# Reading a minibinder interface on a phasin domain-containing protein

The target is a bacterial phasin domain-containing protein, and the sequence used here may represent just one domain of it.

Target sequence: MSIDISKVFKDMANIAGQSLQGEGVELGDEFRSALERNKASIAELVEARTFGDINQEDFDVEIAREKEVLQAELIGLEIAGKAAVQKAVNSAMNVLSSAVSAAL

The binder is a 94-residue minibinder with this starting sequence: SRLETLQMLYLVLDEAFQAKKARLRKHIAKGNPKKVAIWKELIQIVLDLFTDLQSKFEKLLAGNQGDPDVVRQSREMLALIAAKKAEIRAVLAE

Predicted structure:
């Protein structure tokens, strides 16, 4: 197992940007900035899960909280609708979920 | 509404702060200075987001002077944010 967290974050930003572009919204840079602000928190949670310091249930709760922060940041910018933001963030978080699942 | 959206953002940020504070305190208790520094940095990010939220409520207040309920609630939220920011700064000083 090896998780390349930098690649995972790049993939998250790319899939979210594609989702927003498909909704006719140019919010990719703002998503990338919000993700950059939160990536250390996500990386700490991934590390804790992979070393067994937290179980899957606690990991899922904390990751859902990080998802809520990303959604709130982007909705608060008022340049995209709630549904478009939720779709983009969900797509990005699926990338993270899949990568973590594959590494465990 | 814009007011309700910003009020929701306050609650989400406060929940994020509380969770990060709990993790910080766990690492302080364990005596892990590297993790303490990391979690303080993460809490600083939340403080910065509350500063951004403060600006959004100030804009909402300025733009809605003709709506007494928006004015009142925006002022209440600004007071809550100021108190929350002071609370966060105290945690960062731990």
């Amino acid at each position: 197992m090896s998780i390349d967290i930098s690649k995972v974050f790049k993939d998250m930003a790319n899939i979210a940007g594609q989702s927003l572009q498909g909704e006719g919204v140019e919010l990719g840079d703002e998503f990338r900035s919000a993700l950059e602000r939160n990536k250390a928190s996500i990386a700490e949670l991934v590390e804790a899960r992979t070393f067994g310091d937290i179980n899957q249930e606690d990991f899922d709760v904390e990751i859902a909280r990080e998802k809520e922060v990303l959604q709130a940041e982007l909705i608060g910018l008022e340049i995209a609708g709630k549904a478009a933001v939720q779709k983009a963030v969900n797509s990005a978080m699926n990338v993270l979920s899949s990568a973590v699942s594959a590494a465990l | 509404s814009r007011l309700e959206t910003l009020q929701m953002l306050y609650l989400v940020l406060d929940e994020a702060f509380q969770a990060k504070k709990a993790r910080l305190r766990k690492h302080i208790a364990k005596g892990n200075p590297k993790k303490v520094a990391i979690w303080k940095e993460l809490i600083q990010i939340v403080l910065d987001l509350f500063t951004d939220l403060q600006s959004k409520f100030e804009k909402l207040l300025a733009g809605n002077q003709g709506d007494p309920d928006v004015v009142r609630q925006s002022r209440e939220m600004l007071a809550l944010i100021a108190a929350k920011k002071a609370e966060i700064r105290a945690v960062l000083a731990e």

The site is mostly helical and spans two stretches of the target, R37 to E47 and E62 to L77, with I54 and E78 in loops. It is rich in glutamates, interspersed with arginines and nonpolar residues. The binder faces it with helices 1 and 2.

All structures and binding outcomes here are computed predictions, untested by experiment. Each round makes substitutions in the baseline, meaning the best design so far, and is judged against it.

## Helix 1 and its polar and nonpolar partners

Round 1 combines E15D and K20Y, and the pair is predicted to weaken binding. In the baseline, binder E15 lies near the like-charged target E68, while binder K20 forms a salt bridge with target E66. Tyrosine cannot supply that positive charge, a plausible cost. However, the variant has no reliable pose, and neither substitution can be blamed alone.

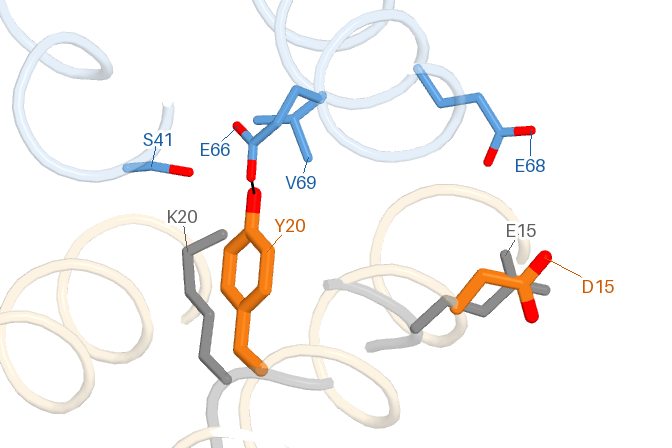
K20Y and E15D near target S41, E66, E68 and V69, with old side chains in gray, new ones in orange and target residues in blue. These views use one predicted model apiece and draw its polar contacts as dashes; the discussion ignores those that don't recur across predictions.

Round 2 makes R2Y and K56N, and scores below the baseline. Binder R2 hydrogen-bonds to the backbone of target G76 and lies against target E78, pairing with its charge. Binder K56, on helix 2, only grazes target L77. Losing the arginine looks the more costly change, but the variant's placement is too uncertain to confirm this.

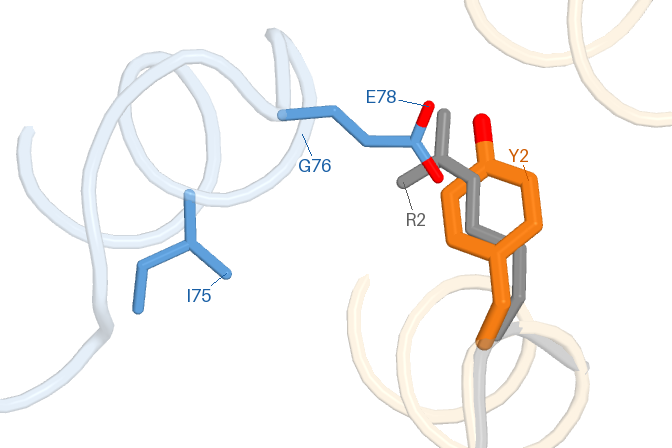
R2Y beside target I75, G76 and E78, with the variant laid onto the earlier design's pose.

With A19Q and E58V in round 3, predicted affinity decreases. Binder A19 rests against target R65, whereas binder E58, on helix 2, has no lasting contact with the target. Glutamine may be too large for the space alanine occupies, although no dependable model of the complex shows this and an indirect effect of E58V is possible.

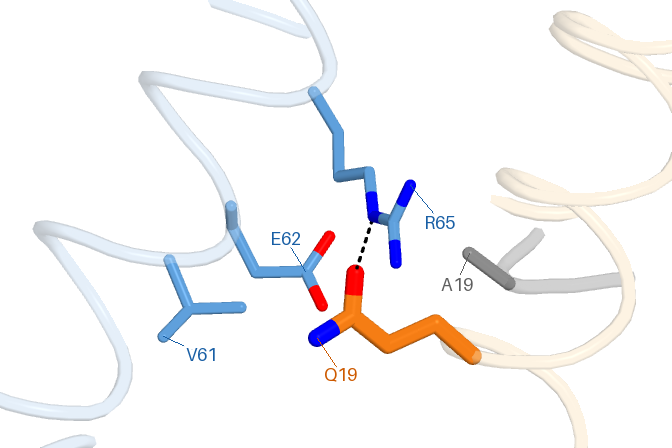
A19Q with target V61, E62 and R65.

Round 4 tests L9N alone, and the variant is predicted to bind worse. Binder L9 makes nonpolar contact with target A72. Asparagine is shorter, and its amide is costly to bury without a hydrogen-bond partner. That may be the difficulty in this background, though the new contacts cannot be assigned. The starting design remains the baseline.

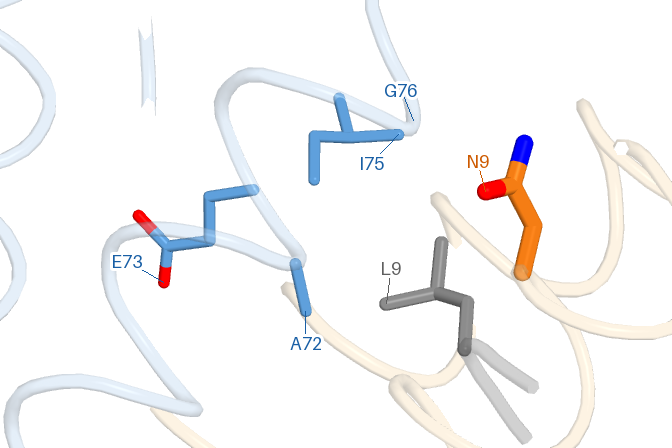
L9N with target A72, E73, I75 and G76.

## Helix 2 opposite target R37 to S41

Round 5 introduces L42I and I45T, which together are predicted to strengthen binding greatly. Binder L42 touches target S41, and its replacement I42 reaches target A40 as well. Binder I45 only brushes target R37, whereas T45 settles against it.

Isoleucine branches closer to the backbone than leucine, and threonine is smaller than isoleucine, so the pair may let helix 2 sit more snugly. Their contributions cannot be separated. Both are carried into the new baseline.

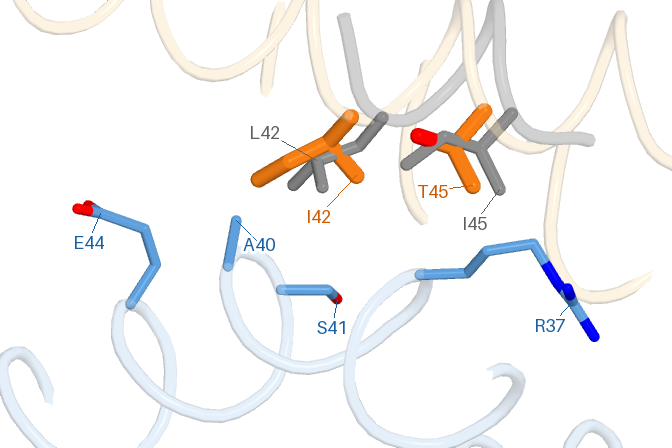
L42I and I45T with target R37, A40, S41 and E44.

## The middle of helix 1 along target R65 to A72

In round 6, V12M scores far below the baseline. Binder V12 nestles among target E68, V69 and A72, while M12 keeps E68 and A72 but loses V69. Both side chains are nonpolar, so shape is the likelier issue: a long, flexible methionine may not fit where a compact valine does. Valine stays.

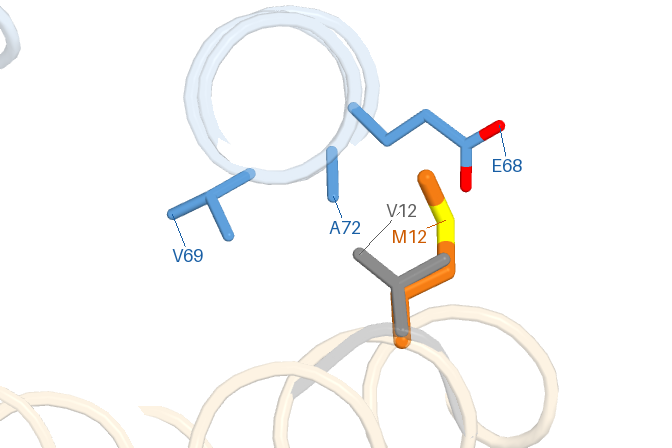
V12M with target E68, V69 and A72.

Round 7 makes E15D by itself, and predicted affinity increases sharply. In the current baseline, binder E15 already forms a salt bridge with target R65. D15 keeps the bridge and also lies against the arginine, suggesting that a side chain shorter by one methylene makes a closer-fitting charge pair. D15 joins the baseline.

The same substitution appears in the lower-scoring variant of round 1. There it is accompanied by K20Y and lacks the helix 2 changes, a reminder that a combined result does not judge each of its parts.

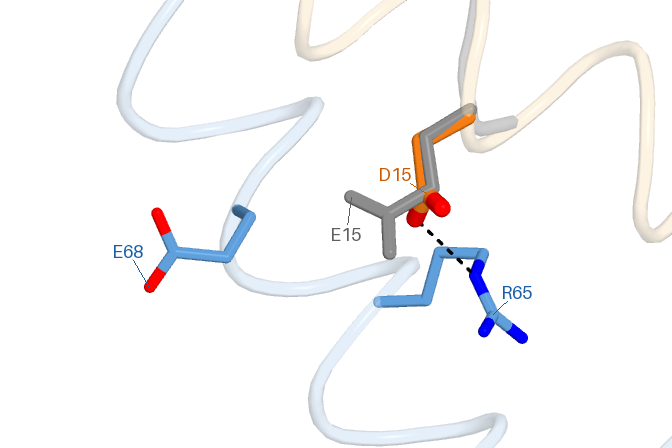
E15D with target R65 and E68.

Round 8 pairs L9N with T45V, and the result is superior by the score. Binder N9 preserves leucine's contact with target A72 and adds a hydrogen bond to that residue's backbone. On helix 2, V45 rests against target R37 as T45 does, with a methyl in place of the hydroxyl. Binder K56 also gains contact with target G76.

Both substitutions are kept. Since L9N alone scores lower in round 4, either asparagine suits the altered background or T45V outweighs its cost. The new hydrogen bond does not settle which.

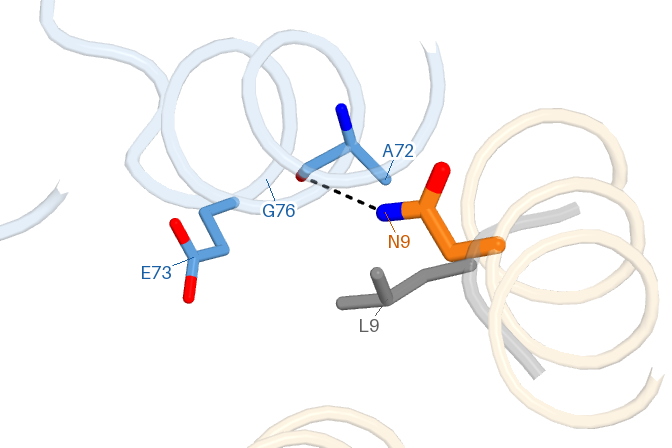
L9N with target A72, E73 and G76.

The L13G variant of round 9 is predicted to bind much worse. Binder L13 makes only glancing contact with target V69, and the variant cannot be placed with confidence, so contacts do not explain so large a drop. Glycine may destabilize helix 1 or remove support within the binder. Leucine is retained.

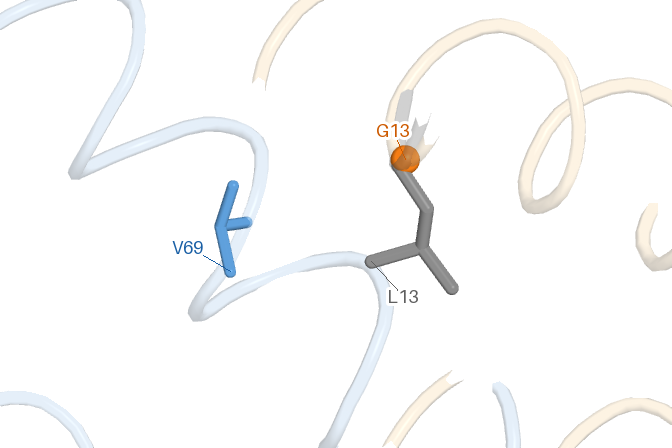
L13G near target V69, with the variant laid onto the earlier design's pose.

Round 10 brings in V12W and D15W, and predicted affinity decreases steeply. Binder W12 loses target V69 but hydrogen-bonds to E68 and spreads over E68, Q71, A72 and I75. Binder W15 lies across target A64, R65 and E68, without aspartate's salt bridge. Elsewhere, binder L13 meets target A72 and binder D52 pairs with target R37.

These added contacts do not make a better design, and the variant is set aside. The bulky rings may disturb the fit between helices, and the lost charge pair may add to the cost.

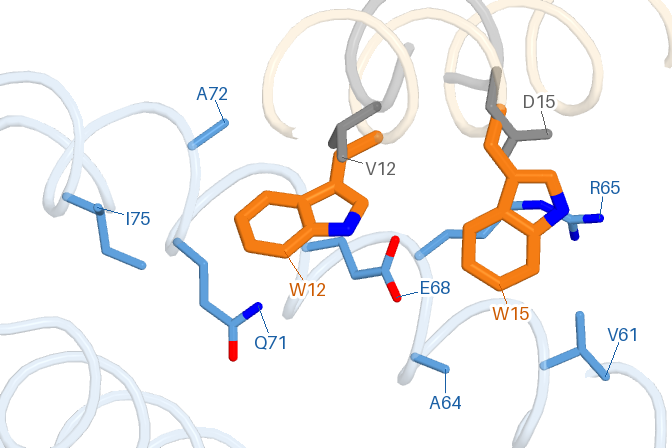
V12W and D15W with target V61, A64, R65, E68, Q71, A72 and I75.

In round 11, V12A and K56F leave predicted binding about unchanged. Binder A12 retains target E68 but no longer reaches V69 or A72. Binder F56 touches target L77 as well as G76, and binder D52 gains a salt bridge with target R37. Gains may offset losses, or position 12 may tolerate shrinking better than growing. The baseline stands.

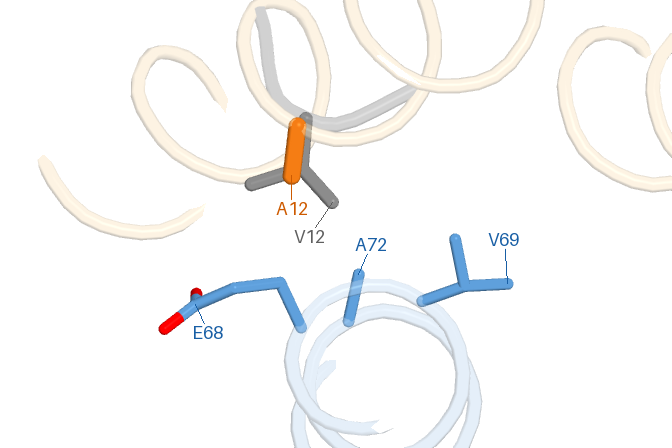
V12A with target E68, V69 and A72.

## Both helices around target E66 and E73

Round 12, with K20L and L49V, is far inferior by the score. In the baseline, binder K20 hydrogen-bonds to target S41 and forms a salt bridge with E66, linking both stretches of the site. Binder L49, on helix 2, lies against target E73. Leucine can make neither of lysine's polar interactions, and valine may fall short of E73. Both explanations are tentative, since no trustworthy pose emerges, and neither substitution is kept.

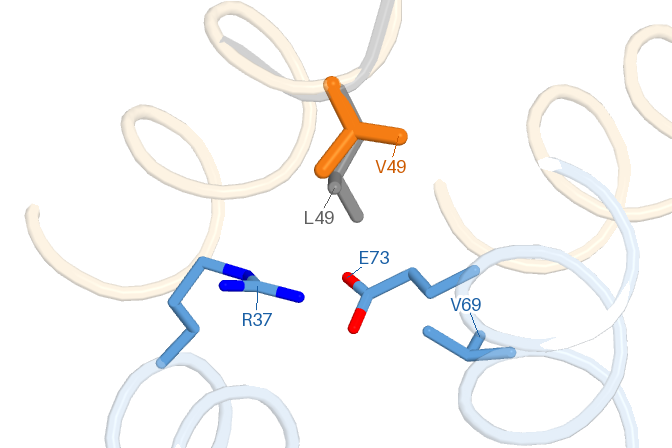
L49V with target R37, V69 and E73.

Round 13 tries K20R with I38Y and scores about level with the baseline. Binder R20 maintains the bridge to target E66, while its hydrogen bond goes to target N38 instead of S41. On helix 2, Y38 contacts target E44 as isoleucine does, and binder K35 now leans on E44 too. Alongside rounds 1 and 12, this suggests that positive charge at position 20 matters more than the exact side chain. The baseline keeps K20 and I38.

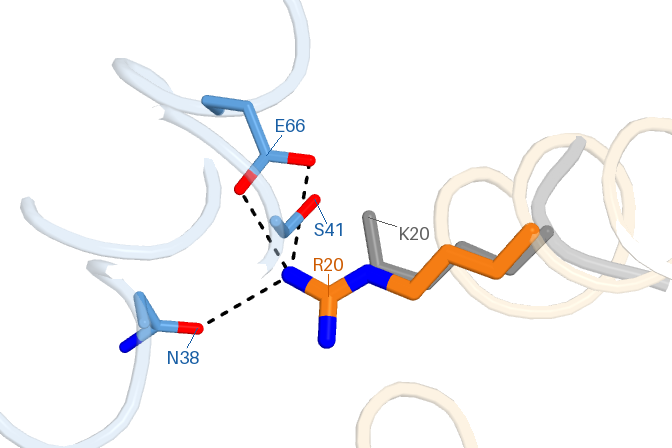
K20R with target N38, S41 and E66.

## The flanks at target E78 and E44

R2L and A16M, in round 14, are predicted to weaken binding substantially. Binder L2 still touches target E78, but the salt bridge and the hydrogen bond to the G76 backbone disappear. Further along helix 1, M16 extends alanine's contact with target R65 to E66 and V69.

Binder D52 gains a bridge to target R37, yet binder V12 loses target A72 and binder K56 loses target G76. The missing polar anchor, the added bulk or both may shift the binder. Neither change is adopted.

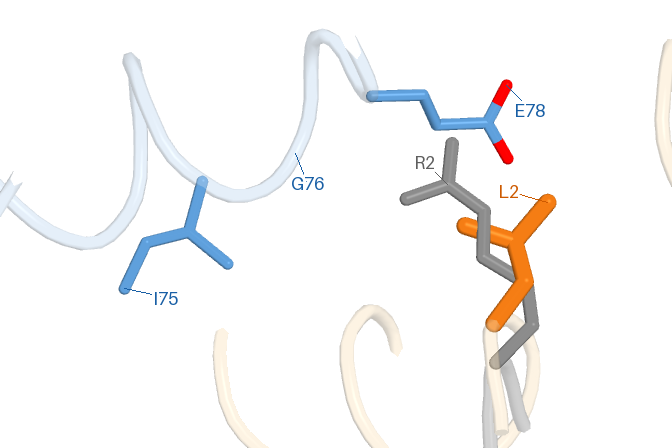
R2L with target I75, G76 and E78.

Round 15 combines R2K and I42F, and the variant is predicted to bind far worse. Despite its positive charge, binder K2 holds none of arginine's contacts with target G76 and E78. Binder I42 sits against target A40, S41 and E44, whereas F42 meets E44, L45, A48 and I54, and the binder adopts a different pose. The larger ring might drive that move, or lysine might fail to hold its flank in place. R2 and I42 remain.

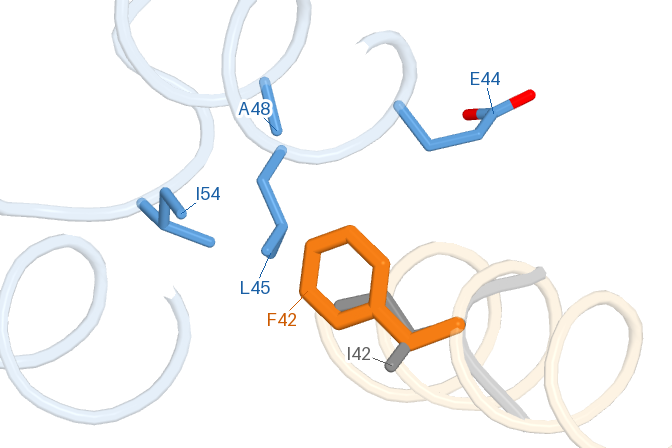
I42F with target E44, L45, A48 and I54, with the old binder laid onto the new pose.

Round 16 makes W39M on helix 2, and it scores below the baseline. Either side chain contacts target E44, but the surroundings change. Binder K35 gives up its salt bridges with target E44 and E47 for one with D53, binder I38 loses target E44, and binder R23 pairs with E44. The broad, rigid tryptophan may organize this patch in a way that methionine cannot, and it stays.

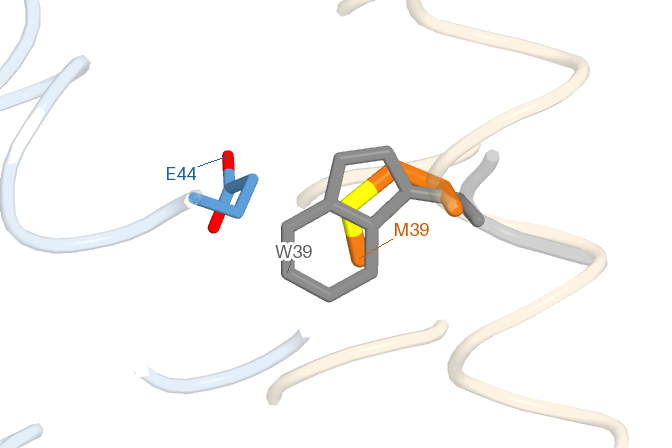
W39M with target E44.

## The interface as a whole

The best design overall is the baseline set in round 8. It carries L9N, E15D, L42I and I45V relative to the start, is predicted to bind far better, and has a confidently modelled interface.

Final sequence: SRLETLQMNYLVLDDAFQAKKARLRKHIAKGNPKKVAIWKEIIQVVLDLFTDLQSKFEKLLAGNQGDPDVVRQSREMLALIAAKKAEIRAVLAE

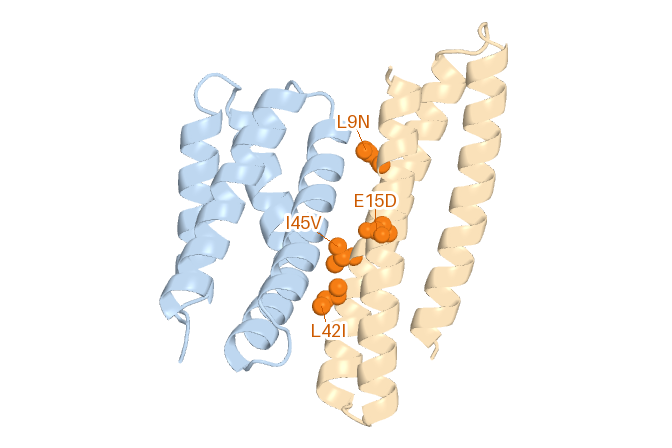
The whole final complex, with the target in pale blue, the binder in pale orange and side chains that differ from the start as orange spheres.

On binder helix 1, the predictions favor well-placed charges around a compact center. Arginine at position 2 engages target G76 and E78, aspartate at 15 pairs with target R65, and lysine or arginine at 20 pairs with target E66. Valine at 12 fits against target E68, V69 and A72, with alanines at 16 and 19 beside R65. Asparagine at 9 can bond to the backbone of target A72, but is favored only in combination with other changes.

On helix 2, they favor isoleucine at 42 against target A40, S41 and E44, and a small branched residue at 45 against R37. Binder W39, I38 and K35 cover the acidic patch around target E44, while binder L49 and K56 meet target E73 and G76, respectively.

The changes to avoid, by these predictions, are larger side chains at position 12, glycine at 13 and methionine at 39. Evidence from paired substitutions also argues, less directly, against bulk at 15, 16, 19 or 42, replacing R2, shortening L49 and removing the positive charge at 20.